# Shaping an antibody against a STAS domain

A loop leucine, nestled among the antibody's heavy-chain side chains, is the centerpiece of this site on a STAS domain-containing protein from Micromonosporaceae. Every structure and binding outcome here comes from computation rather than experiment.

Target: MSDRDVDIATRDDGSLEIRPHGTVGPDQAVHLQQTLVHALRHTRPLRLILELRDVADIDPINVGTFVAACGLGDDHQVAVFLDNPSEDIADRLAAAGVPRQRLRHTALPEPAG

Starting antibody Fv: VH: QVQLQESGPGLVKPSETLSLTCTVSGFSLKNNFFHWVRQAPGKGLEWLGVIDDLGHTQYNTPFTSRLTISVDTSKNQFSLKLSSVTAADTAVYYCARVHGTALEHWGQGTLVTVSS VL: EIVLTQSPDFQSVTPKEKVTITCRASQSVGDNLHWYQQKPDQSPKLLIKHVSTLQSGIPSRFSGSGSGTDFTLTINSLEAEDAATYYCQQAYTGPNTFGQGTKLEIK

Numbering runs sequentially along each chain, without an antibody numbering scheme. The leucine is target L46, and its neighbor R47 forms salt bridges with heavy-chain D52 and D53. Each mutant is built from, and compared with, the best design so far.

## Heavy-chain H56->F and Q58->R

What do H56->F and Q58->R do in CDR-H2?

The mutant comes out far behind in the prediction, with no reliable placement. H56 lay against target A79 and F81, while Q58 hydrogen-bonded to the target backbone at R44, P45 and Q77. Arginine may be too long for those bonds.

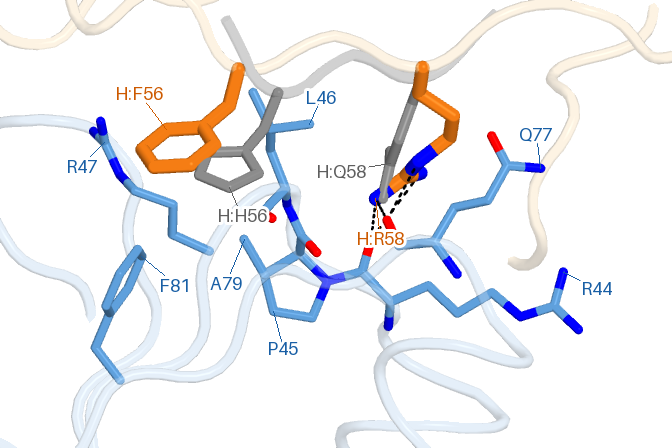
Heavy-chain Q58->R and H56->F near target R44, Q77 and F81, with old side chains gray, new ones orange and target residues blue. These views use one predicted model apiece and draw its polar contacts as dashes; only those that persist from model to model count as bonds in the text.

## Heavy-chain F33->Y and T57->S

How do F33->Y and T57->S fare?

They fall far behind, and the modelled complex is uncertain. F33 nestled between target D13–S15 and L46–R47, where an added hydroxyl may not fit. T57 only grazed target L46 and Q77.

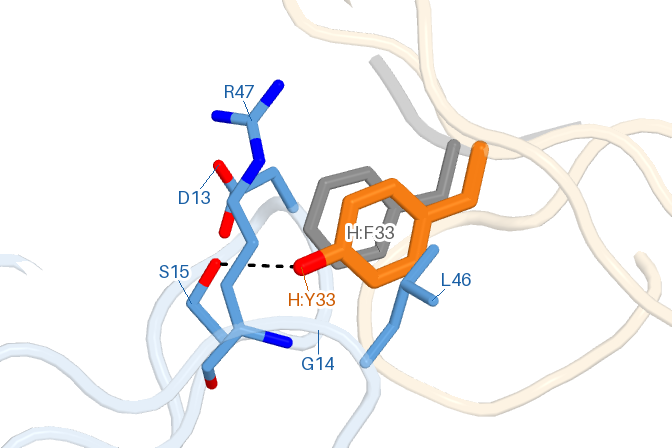
Heavy-chain F33->Y among target D13–S15, L46 and R47.

## Heavy-chain Q58->W, light-chain T93->Y

What follows from Q58->W and T93->Y?

The prediction puts them far behind, without a dependable pose. Both original residues hydrogen-bonded to target backbone, T93 at H42, and bulky rings probably cannot reproduce that geometry.

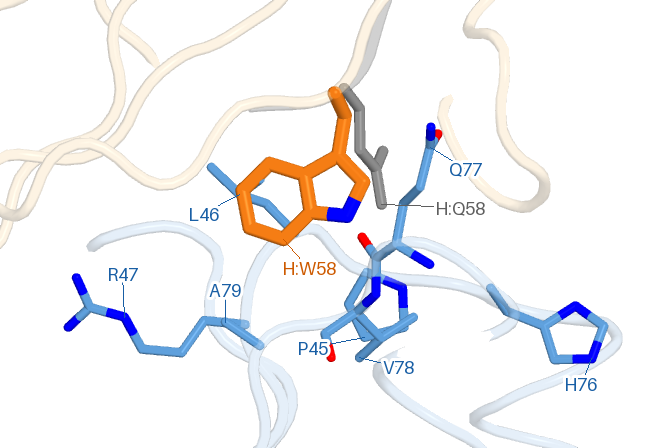
Heavy-chain Q58->W overlaid on the earlier pose, near target P45, L46 and Q77.

## Heavy-chain N31->K, D53->Y and T101->Y

Where do N31->K, D53->Y and T101->Y land?

Far behind, with the docking unresolved. N31 and T101 were peripheral, so removing the charge that paired D53 with target R47 is a plausible cause.

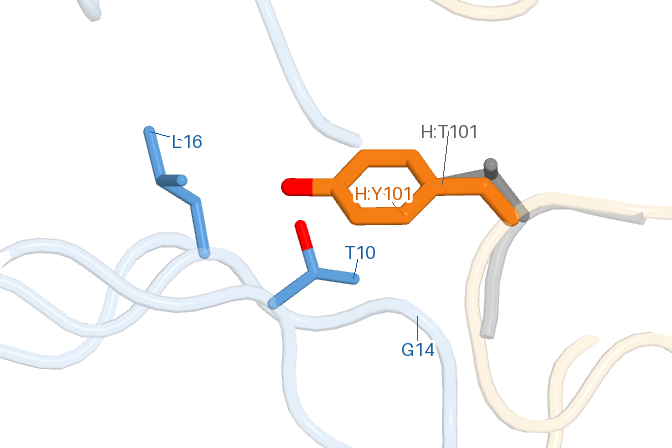
Heavy-chain T101->Y overlaid on the earlier pose, near target T10, G14 and L16.

## Heavy-chain N31->R, light-chain G94->D

What about N31->R with G94->D?

This pair trails far behind and yields no trustworthy structure. The G94 backbone hydrogen-bonded to target T43 and R44. Aspartate may disturb that close approach, or the new arginine may repel target R47.

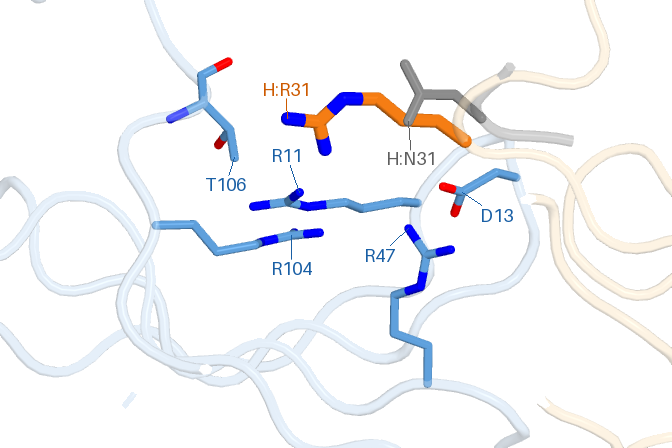
Heavy-chain N31->R overlaid on the earlier pose, near target D13 and R47.

## Heavy-chain T57->L, light-chain Q27->N and T93->F

How do T57->L, Q27->N and T93->F compare?

They come out far behind, their placement in doubt. T57 and Q27 hardly reached the target, but phenylalanine lacks the hydroxyl with which T93 could bond to the backbone of target H42.

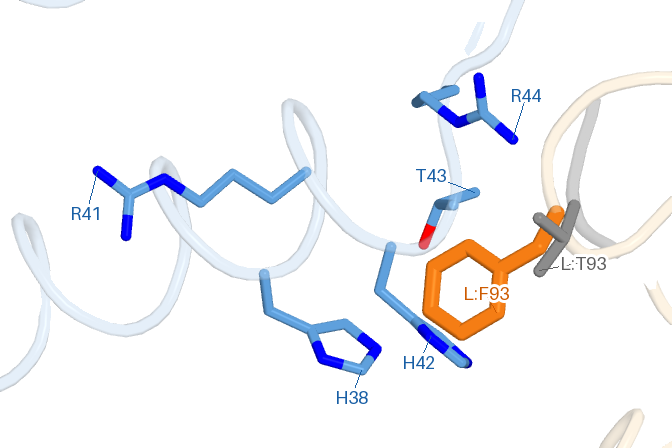
Light-chain T93->F overlaid on the earlier pose, near target H38, H42 and T43.

## Heavy-chain L54->E, light-chain T93->S and G94->S

What do L54->E, T93->S and G94->S bring?

The mutant comes out ahead in the prediction, and all three substitutions carry forward. S94 keeps the backbone bonds to target T43 and R44 and adds packing against R44. S93 rests against target H42 in place of threonine's hydrogen bond. E54 gives up leucine's packing with target F81, only skimming it, R47 and R104, though those arginines may favor its negative charge.

Elsewhere, heavy-chain H56 gains contact with target L46, and heavy-chain G100 loses its bond to target G14. No single substitution can take the credit.

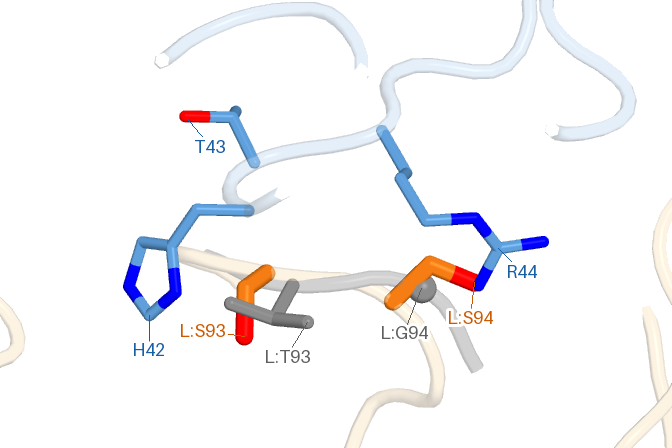
Light-chain G94->S and T93->S beside target H42, T43 and R44.

## Heavy-chain N31->G, light-chain Y92->L

What happens with N31->G and Y92->L?

The prediction places them behind. Y92 hydrogen-bonded to target H38 and leaned on H42, whereas leucine merely brushes target T43. That loss probably outweighs trimming the peripheral N31.

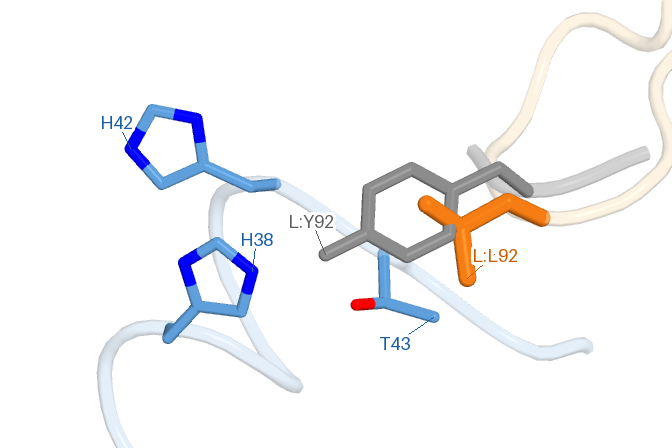
Light-chain Y92->L beside target H38, H42 and T43.

## Heavy-chain Q58->R, light-chain Y92->K

How do Q58->R and Y92->K perform?

They drop far behind, with no credible pose. Both replace hydrogen-bonding residues with positive ones, which may suit a surface bearing target R44 and R47 poorly.

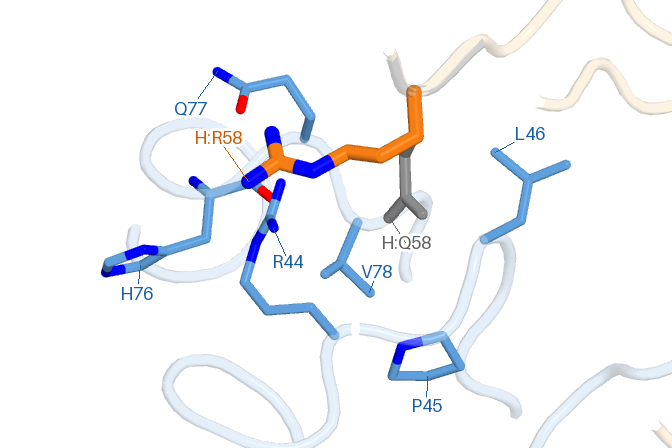
Heavy-chain Q58->R overlaid on the earlier pose, near target R44, P45 and Q77.

## Heavy-chain Q58->W and T101->S, light-chain Q27->L

Where do Q58->W, T101->S and Q27->L leave the design?

Far behind in the prediction, and not reliably docked. T101 and Q27 made only glancing contacts, so suspicion again falls on losing the glutamine's bonds to target backbone.

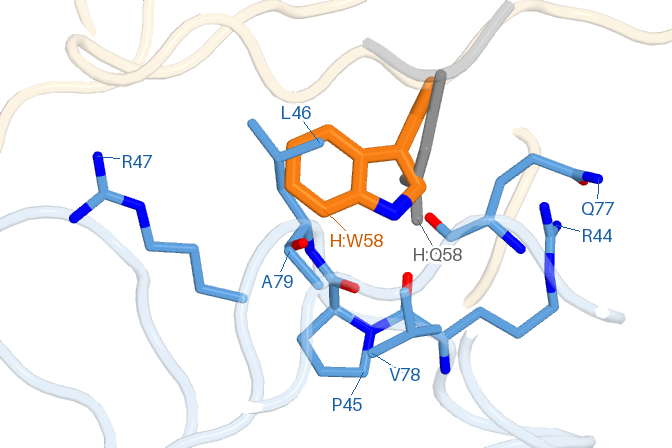
Heavy-chain Q58->W overlaid on the earlier pose, near target R44, L46 and Q77.

## Heavy-chain G100->W, light-chain Y92->S and P95->Y

What comes of G100->W, Y92->S and P95->Y?

The mutant ends far behind, its arrangement unclear. Serine is probably too short to reach target H38, and tryptophan may strain the backbone bond G100 made with target D12. Replacing proline could also reshape CDR-L3.

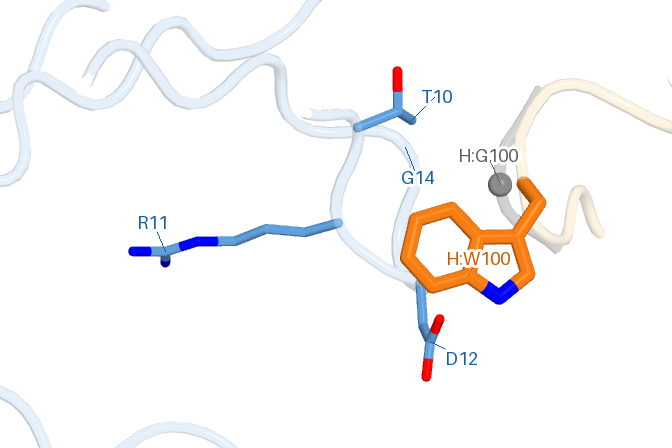
Heavy-chain G100->W overlaid on the earlier pose, near target T10, D12 and G14.

## Heavy-chain Q58->S, light-chain S93->R

How does Q58->S combine with S93->R?

Together they come out far behind. R93 both contacts target H42 and bonds to its backbone, but S58 loses glutamine's hydrogen bonds and scarcely reaches target L46 and Q77. A polar group at heavy-chain 58 apparently needs enough length too.

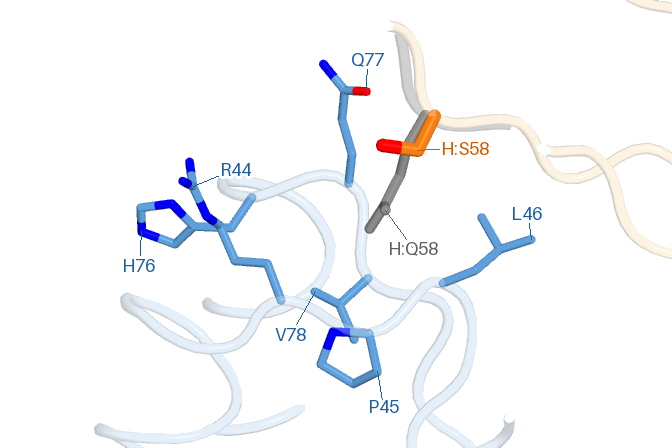
Heavy-chain Q58->S near target R44, P45, L46 and Q77.

## Heavy-chain F33->W and D52->R

What is the effect of F33->W and D52->R?

The prediction leaves them far behind, with no settled pose. D52 formed a salt bridge with target R47, which arginine would be expected to repel. Tryptophan may also overfill the space F33 occupied.

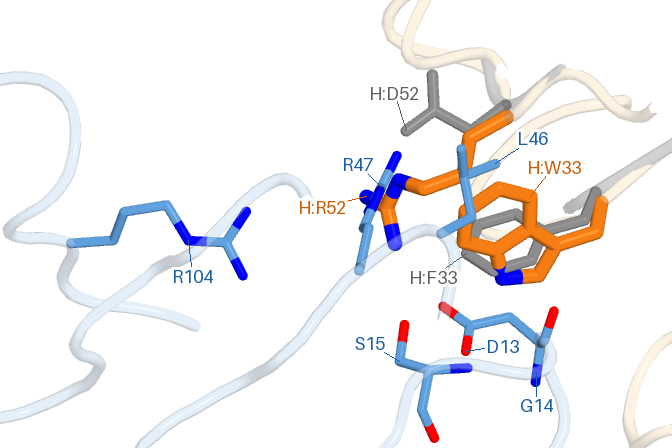
Heavy-chain F33->W and D52->R overlaid on the earlier pose, near target L46 and R47.

## Heavy-chain F33->L and G100->E, light-chain S93->T

How do F33->L, G100->E and S93->T turn out?

Far behind, and the modelled geometry is doubtful. Leucine lacks the flat face that F33 offered the target, while glutamate brings negative charge toward target D12. Either could matter, as could restoring threonine.

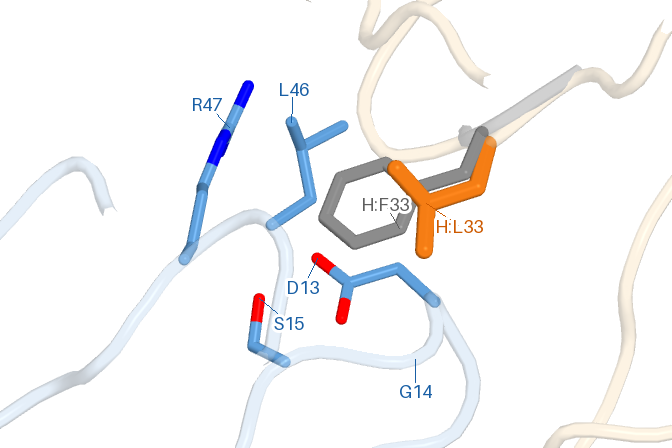
Heavy-chain F33->L overlaid on the earlier pose, near target D13–S15, L46 and R47.

## Heavy-chain H99->K and G100->K

What do H99->K and G100->K do in CDR-H3?

They come out ahead in the prediction and join the best design so far. K100 preserves the backbone bond to target D12 and adds packing against target T10, while K99 loosens histidine's contact with D12. Positive charge may complement target D12 and D13, although no salt bridge appears and neither lysine is tested alone.

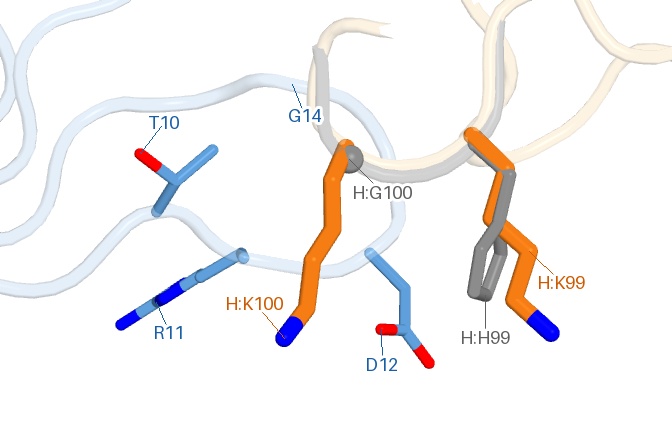
Heavy-chain G100->K and H99->K beside target T10, R11 and D12.

## Heavy-chain E54->L and H56->F, light-chain S94->G

What results from E54->L, H56->F and S94->G?

This mutant falls far behind. F56 stays against target A79 and F81 but loses L46, and G94 keeps its backbone bonds but gives up packing with target R44. L54 does not regain its close contact with target F81, and heavy-chain K100 no longer rests on target T10. These losses may add up.

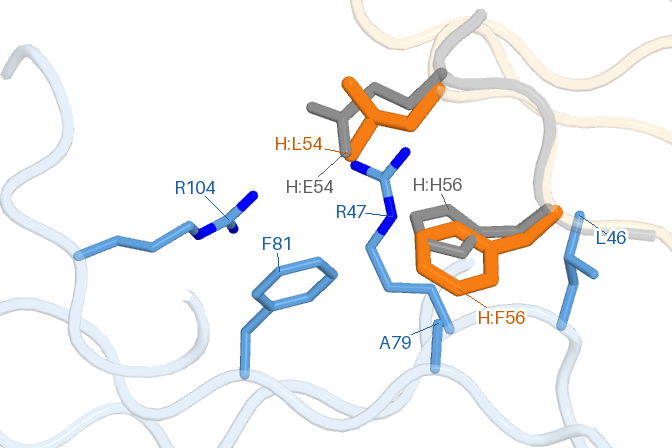
Heavy-chain H56->F and E54->L near target L46, A79 and F81.

## Heavy-chain Q58->H and K100->Q

Where do Q58->H and K100->Q stand?

Far behind in the prediction, without a convincing complex. Histidine can hydrogen-bond, but its rigid ring may miss the target backbone groups Q58 reached. K100->Q also removes a positive charge near target D12.

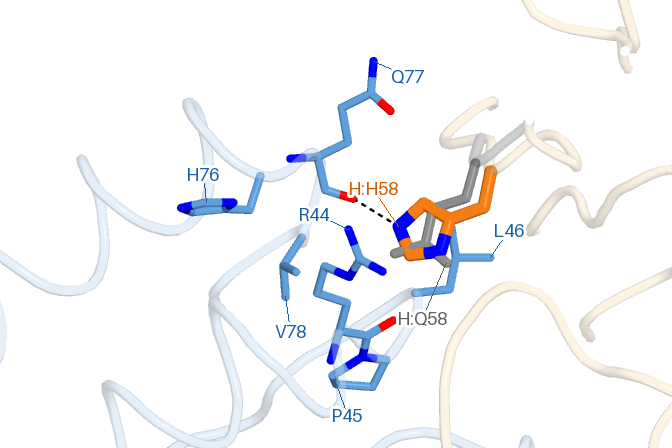
Heavy-chain Q58->H near target R44, P45 and Q77.

## Heavy-chain D52->E, light-chain Y92->F

How do D52->E and Y92->F fare?

They come out far behind. E52 retains the salt bridge to target R47 but no longer packs against it, and F92, lacking a hydroxyl, loses the bond to target H38. Heavy-chain H56 also loses packing with target L46 and F81, suggesting that small changes can shift the wider fit.

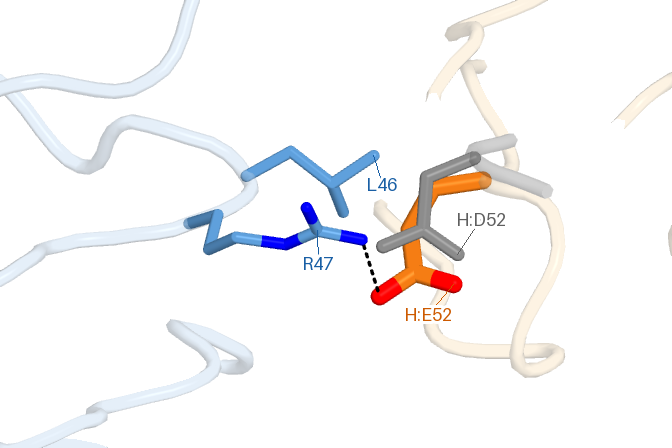
Heavy-chain D52->E beside target L46 and R47.

## The resulting design

The best design overall carries heavy-chain L54->E, H99->K and G100->K with light-chain T93->S and G94->S. It comes out far ahead of the start, with a confidently predicted interface.

Final sequence: VH: QVQLQESGPGLVKPSETLSLTCTVSGFSLKNNFFHWVRQAPGKGLEWLGVIDDEGHTQYNTPFTSRLTISVDTSKNQFSLKLSSVTAADTAVYYCARVKKTALEHWGQGTLVTVSS VL: EIVLTQSPDFQSVTPKEKVTITCRASQSVGDNLHWYQQKPDQSPKLLIKHVSTLQSGIPSRFSGSGSGTDFTLTINSLEAEDAATYYCQQAYSSPNTFGQGTKLEIK

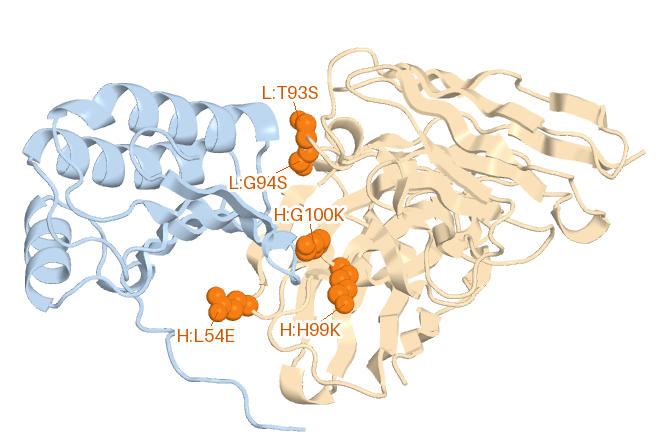
The whole final complex, with the target pale blue, the binder pale orange and side chains that differ from the start as orange spheres.

## What does this target want from a binder?

The predictions favor a close fit around target L46 and R47: heavy-chain F33, V50 and H56 for packing, with D52 and D53 for salt bridges. They also favor glutamine at heavy-chain 58 to bond with the target backbone. Every mutant replacing it falls far behind, though always alongside other substitutions.

At the edges, they favor light-chain Y92 for its bond to target H38, serines at light-chain 93 and 94 along target H42–R44, and the lysine pair at heavy-chain 99 and 100 near target T10 and D12. They argue against resizing heavy-chain F33, removing acidic partners of target R47, and placing aromatic rings at heavy-chain 58 or 100 or light-chain 93.